Nanobody design against a bacterial DUF4160 domain-containing protein

Target sequence: MPKLFEYLGIIIMFYSNEHEPIHVHGKFQGMESKAELIIIDGKLVDILIKEVRGKRPLEPAKQKDFKEFVAAFSDQIIQRWIDYFVYHKSITCIHIEGRVKR

Starting nanobody, numbered sequentially along the chain: EVQLVESGGGVVQPGGSLRLSCAASGFTSSDLVSYWYRQAAGIERELIASITYTGKTEYADSVKGRFTISRDNSENTMYLQMNSLRAEDTGLYYCVKIIQGPRGPGRLEKVWGQGTLVTVSS

All structures and binding outcomes here are computed predictions, with no experimental measurement behind them.

Mutant 1. The substitution is K110Y; relative to the baseline, at this point the starting nanobody, predicted binding is about the same. Binder K110, in CDR3, only grazes target E18. Tyrosine brushes target W81 as well without settling against it, and binder S30 picks up a contact with target I40. The baseline keeps its lysine.

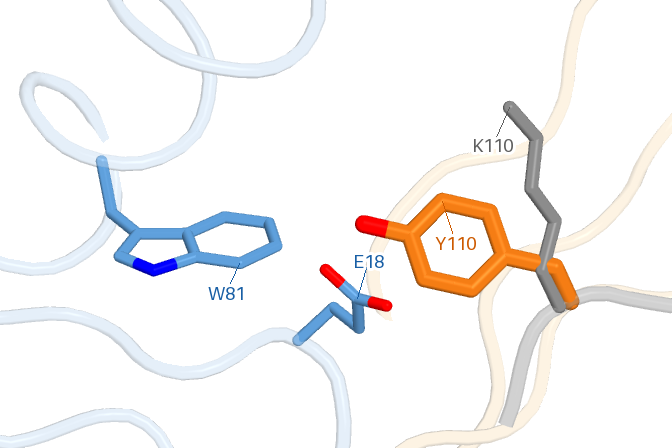
K110Y beside target E18 and W81, with the old side chain in gray, the new one in orange and target residues in blue. Throughout, dashed lines are the polar contacts of just the one model drawn; the text counts only contacts that most of the models share.

Mutant 2. The predicted outcome for S50V with Y53N, compared with the baseline, is a loss. In the baseline's CDR2, S50 hydrogen-bonds to and rests against target Y87, while Y53 lies on target G42 and I78 and hydrogen-bonds to D75. The mutant cannot be placed reliably. Removing either hydroxyl, or the aromatic ring, could be responsible, and neither substitution is kept.

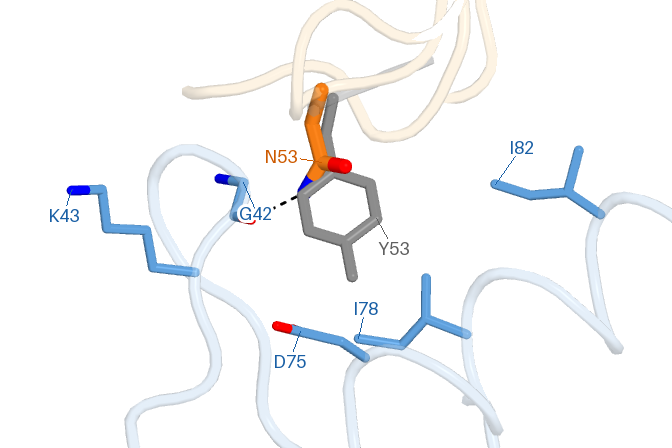
Y53N with target G42, K43, D75, I78 and I82.

Mutant 3. Computationally, the binder carrying D31A, G101S and P102R binds better than the baseline. Neither position 31 in CDR1 nor the two CDR3 positions hold a steady target contact before or after, and binder L32 loses its contact with target I22. The contacts therefore do not explain the gain. All three substitutions enter the baseline.

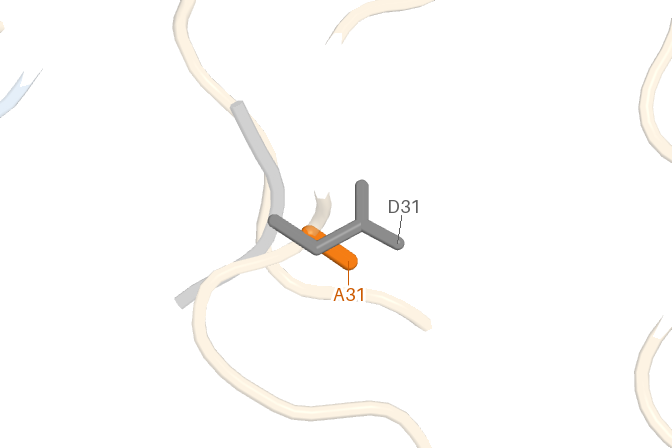
D31A, with no target residue near enough to draw.

Mutant 4. With K110A, predicted binding deteriorates sharply versus the baseline. The lysine makes only a glancing contact with target E18, yet the alanine mutant has no dependable bound arrangement. Since tyrosine is tolerated in mutant 1, side-chain size may matter more here than positive charge, perhaps by supporting the shape of CDR3. K110 stays.

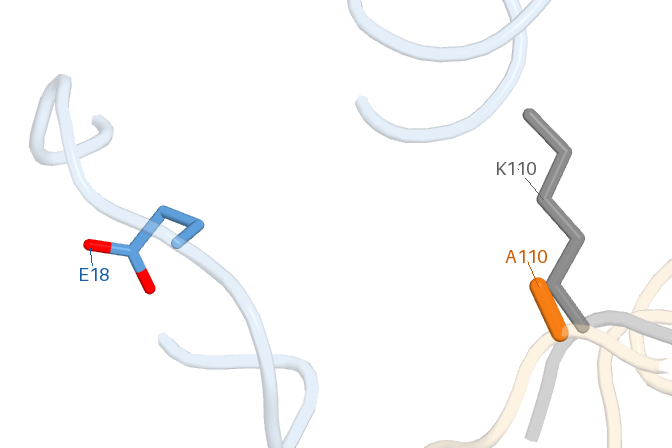
K110A beside target E18.

Mutant 5. When S50F and G106I are introduced, the modelled complex is weaker. Phenylalanine removes the hydroxyl that binder S50 offers target Y87, and isoleucine adds a branched side chain where CDR3 skims target E20, P21, I38 and I39. Crowding at either site is plausible, but the mutant's position is too uncertain to tell. Both are dropped.

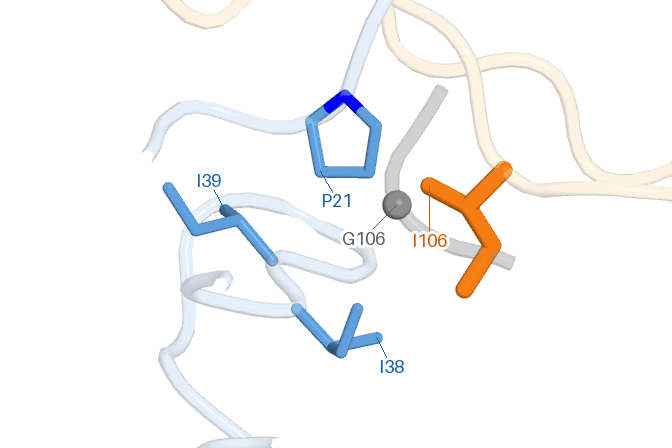
G106I laid onto the baseline's pose, with target P21, I38 and I39.

Mutant 6. The substitutions are S29G and R107G; relative to the baseline, predicted binding is essentially unchanged. Position 29 in CDR1 grazes target D41 either way. In CDR3, the packing of R107 against target P21 gives way to faint contacts with H19, E20 and P21. Binder L32 and L108 gain contacts with target I22 and P21 respectively, which may compensate. The baseline stands.

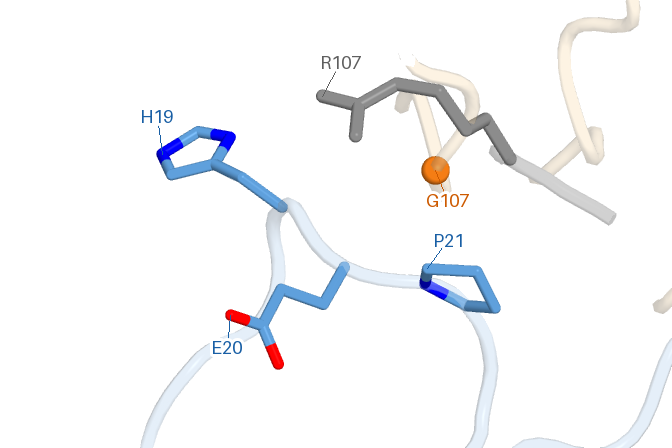
R107G with target H19, E20 and P21.

Mutant 7. The predicted outcome for T52I with E58D, both in CDR2, is a wash against the baseline. Isoleucine meets target I82 as threonine does. The shorter aspartate keeps the salt bridge to target K89, giving up both the packing against Y87 and a close approach to the like-charged D83, effects that may cancel. Neither substitution is adopted here.

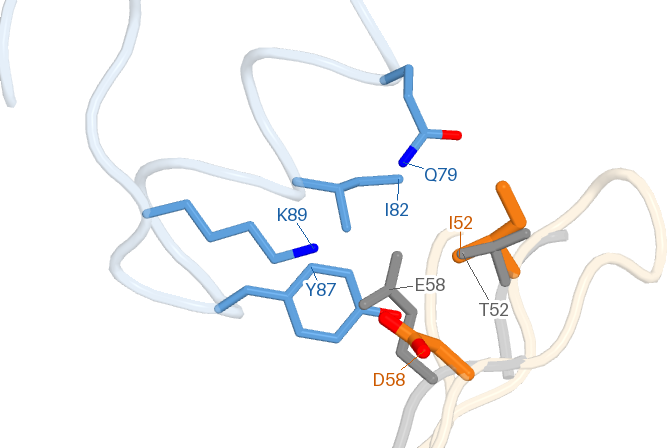
E58D and T52I with target Q79, I82, Y87 and K89.

Mutant 8. Computationally, the binder carrying S30T binds comparably to the baseline. Binder S30, in CDR1, sits against the target loop at D41, and threonine extends that contact to G42. The extra methyl group apparently adds too little to matter, so the baseline is unchanged.

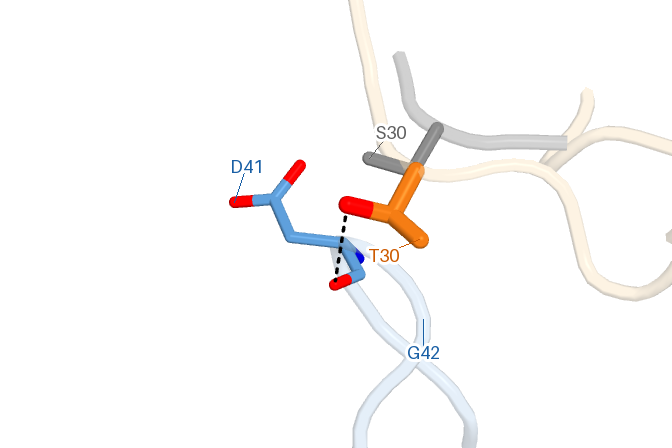
S30T beside target D41 and G42.

Mutant 9. With L32R, Y35F and R107D, predicted binding falls far below the baseline. Beforehand, binder L32 nestles against target W81 and I82, binder Y35 against V86, and binder R107 against P21. No reliable complex emerges for the mutant. Placing a charged arginine on a hydrophobic helix face is a likely cost, though the lost hydroxyl at 35 and the charge reversal at 107 cannot be excluded. None is kept.

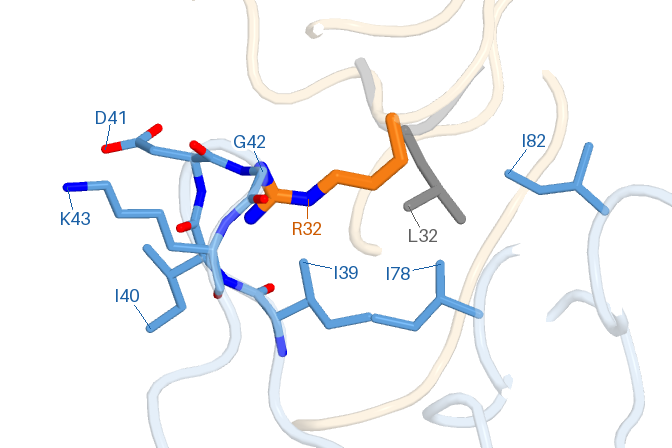
L32R laid onto the baseline's pose, with target I39 through K43, I78 and I82.

Mutant 10. When K56T and Q100M are introduced, the predicted complex is weaker. Binder K56, in CDR2, loses its marginal contact with target Q79. In CDR3, methionine settles against target I39, where glutamine only brushes I39 and I40. This closer packing does not explain the decline, which might reflect the missing amide or the missing positive charge. Both are discarded.

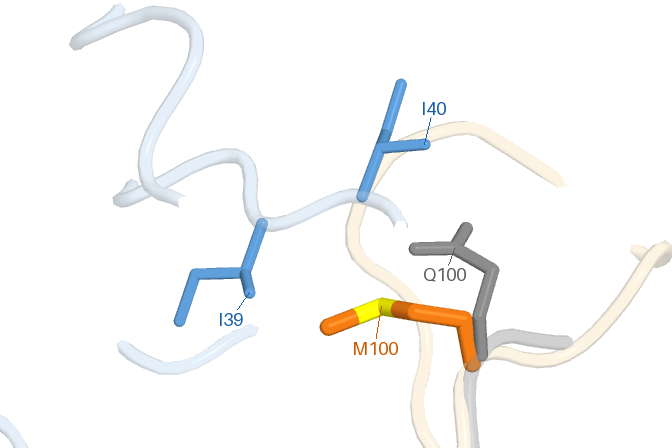
Q100M beside target I39 and I40.

Mutant 11. The substitutions are S50W, L108N and K110Y; relative to the baseline, predicted binding deteriorates greatly. The mutant has no trustworthy placement. Tryptophan puts a large ring where binder S50 bonds to target Y87, and asparagine puts a polar amide where binder L108 covers target I22 and W81. Either seems a likelier cause than K110Y, which is neutral alone in mutant 1. The baseline stands.

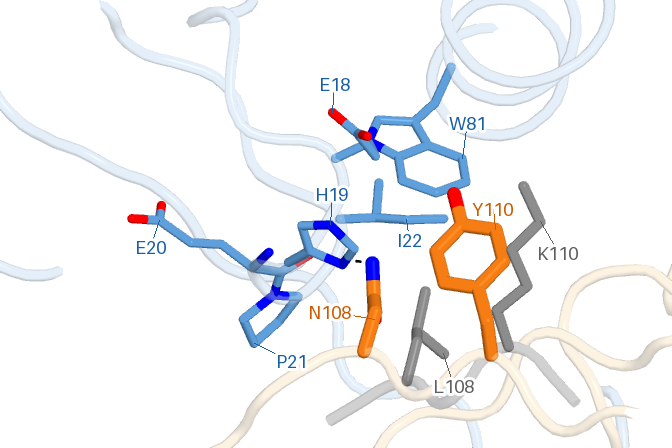
L108N and K110Y with target E18 through I22 and W81.

Mutant 12. The predicted outcome for P105T is a draw with the baseline. This CDR3 proline lightly touches target P21 and I38, and threonine grazes only P21. Binder Q100 gains hydrogen bonds to the backbone of target L37 and I39, and binder L32 regains target I22, while binder R107 leaves target P21. The rearrangement brings no clear benefit and is not carried forward.

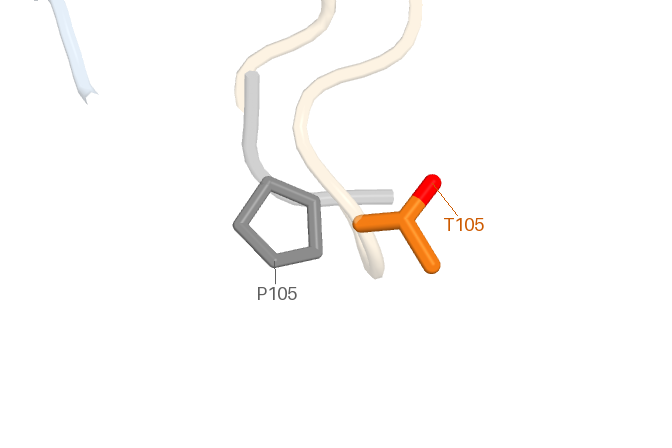
P105T, with the baseline binder laid onto the mutant's pose and no target residue close enough to draw.

Mutant 13. Computationally, the binder carrying S30R and P105G binds more favorably than the baseline. R30 keeps the packing against target D41 and adds a backbone hydrogen bond to it, while G105 stays as peripheral as the proline. Binder Q100 gains a hydrogen bond to the backbone of target L37 and a contact with I38. Binder L32 trades target W81 for I39, and binder R107 releases target P21. The new hydrogen bonds may underlie the gain, but neither substitution is tested alone. Both join the baseline.

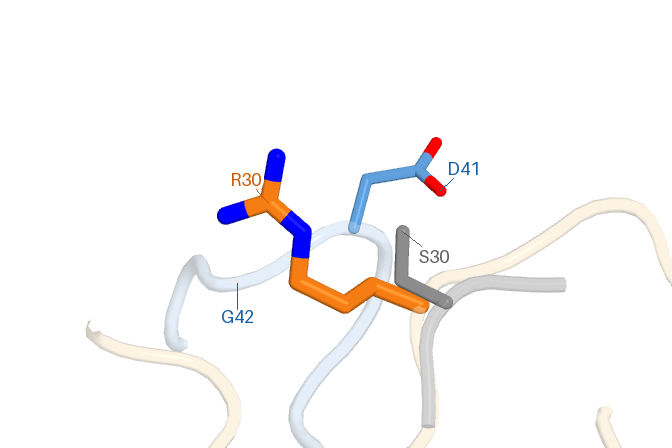
S30R beside target D41 and G42.

Mutant 14. With Y53N and G106S, predicted binding declines versus the baseline. Binder Y53 spans target I39, G42 and I78 and hydrogen-bonds to D75, whereas asparagine reaches only G42, bonding to its backbone. S106 grazes only target P21, and binder Q100 loses its contact with target I38 and its bond to the I39 backbone. Together with mutant 2, this suggests that the site needs tyrosine's reach, although Y53N has a companion substitution both times. Neither is retained.

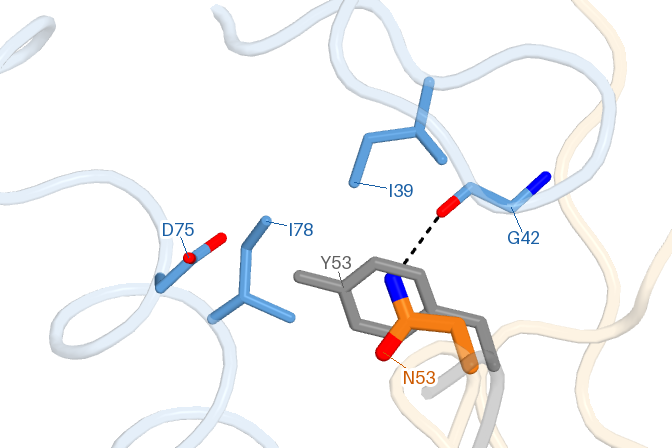
Y53N with target I39, G42, D75 and I78.

Mutant 15. When V33S is introduced, the modelled complex is much weaker. Binder V33, in CDR1, presses against I82 on the target helix, and the serine mutant cannot be positioned with confidence. This single substitution isolates the position: a small polar side chain probably fails to cover the nonpolar surface that valine buries. V33 stays.

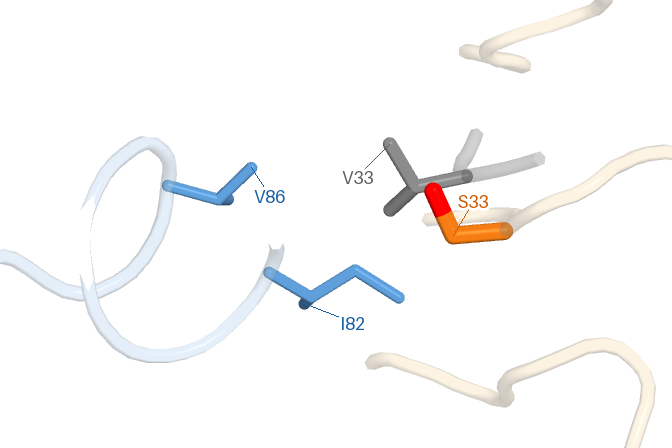
V33S beside target I82 and V86.

Mutant 16. The substitutions are T52I and L108V; relative to the baseline, predicted binding improves. Position 52 remains against target I82. Where binder L108 contacts target I22 and W81, valine contacts P21 and W81 and forms a backbone-to-backbone hydrogen bond with E20, perhaps because a shorter side chain lets CDR3 approach more closely. Binder V33, Y53 and R107 gain contacts with target V86, I82 and E20 respectively, although Y53 loses its bond to target D75. The neutral result of mutant 7 points toward L108V without isolating it. Both enter the baseline.

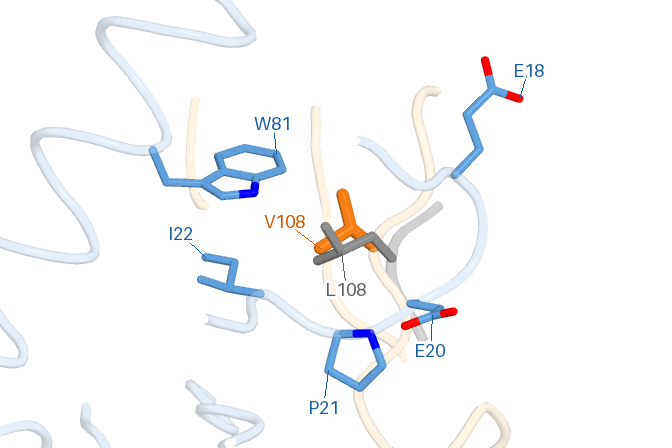
L108V with target E18, E20, P21, I22 and W81.

Mutant 17. The predicted outcome for S50M with R102Y, compared with the baseline, is a large loss. Methionine lies against target I82 and Y87 but lacks serine's hydrogen bond to Y87. Position 102 touches target I40 with either side chain. Binder L32 and V33 lose target I22 and V86 respectively. Every mutant replacing S50 fares worse, suggesting a need for a small hydroxyl-bearing residue, though each also carries other changes. Both substitutions are dropped.

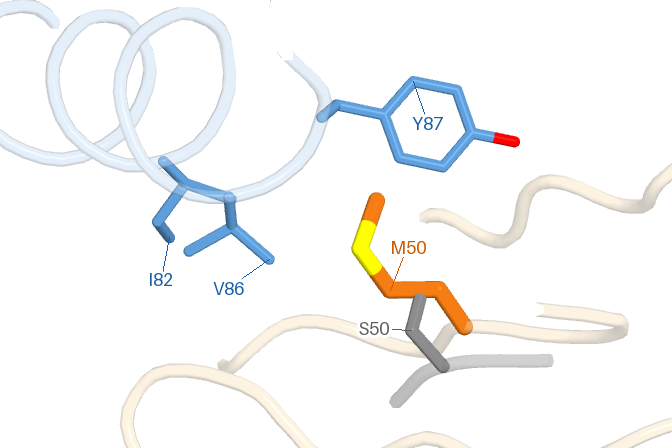
S50M with target I82, V86 and Y87.

Mutant 18. Computationally, the binder carrying I99F binds better than the baseline. Neither residue at this CDR3 position has a lasting target contact, so the effect is presumably indirect, perhaps through loop shape. Binder Y53 recovers its hydrogen bond to target D75 and binder Q100 gains a contact with target I22, while binder R107 loses a bond to the backbone of target H19. F99 is carried forward.

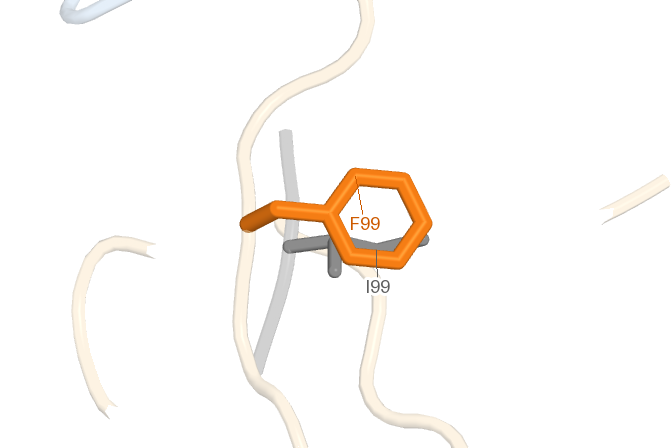
I99F, with no target residue near enough to draw.

Mutant 19. With S29F, predicted binding improves over the baseline. Serine and phenylalanine both rest against target D41, so the contacts offer no clear explanation. The ring may cover more of that loop or steady CDR1. F29 is kept.

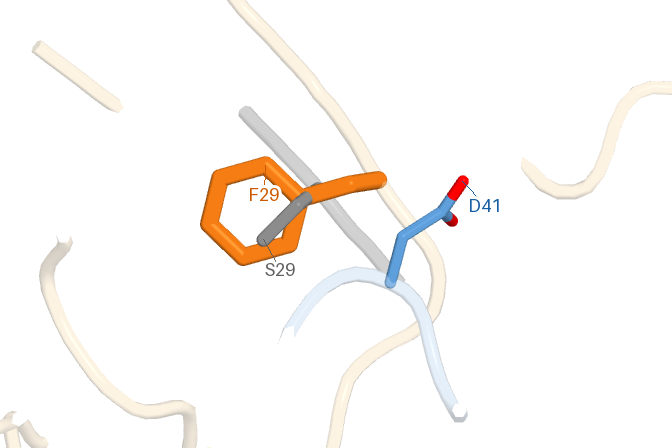
S29F beside target D41.

The best design overall is mutant 19, which is predicted to bind far better than the starting nanobody, with a confidently modelled interface. It carries S29F, S30R, D31A, T52I, I99F, G101S, P102R, P105G and L108V.

Final sequence: EVQLVESGGGVVQPGGSLRLSCAASGFTFRALVSYWYRQAAGIERELIASIIYTGKTEYADSVKGRFTISRDNSENTMYLQMNSLRAEDTGLYYCVKIFQSRRGGGRVEKVWGQGTLVTVSS

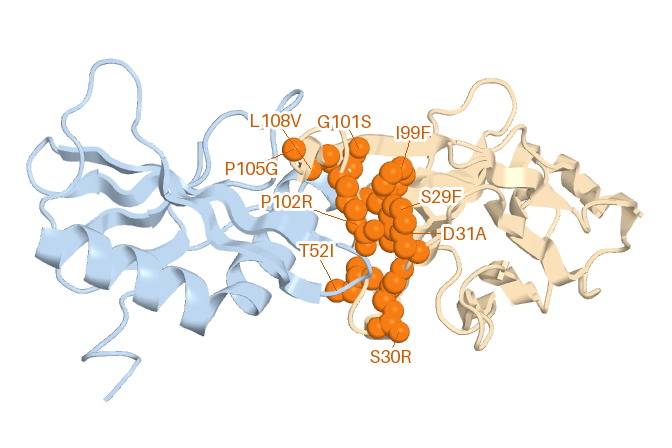
The whole final complex, with the target in pale blue, the binder in pale orange and side chains that differ from the start as orange spheres.

Against this target, the predictions favor hydrophobic coverage of the helix face formed by W81, I82, V86 and Y87, supplied by binder L32, V33, Y35, L47, I52, I98 and V108. Polar contacts border that patch. A small serine at binder position 50 bonds to target Y87, a tyrosine at 53 reaches across target I78 to D75, and an acidic residue at 58 pairs with target K89.

On the target's loops and strand, the predictions favor hydrogen bonds involving the backbone. Binder R30 engages target D41 and G42, the Q100 amide engages target L37 and I39, and a compact V108 pairs with target E20. Phenylalanine is favored at binder positions 29 and 99, for reasons the direct contacts leave open.

The clearest things to avoid are serine at binder position 33 and alanine at 110, each enough alone for a large predicted loss. With less certainty, because the substitutions come in combinations, the predictions also disfavor larger residues at 50, shortening Y53, and placing charged or polar side chains at 32 or 108.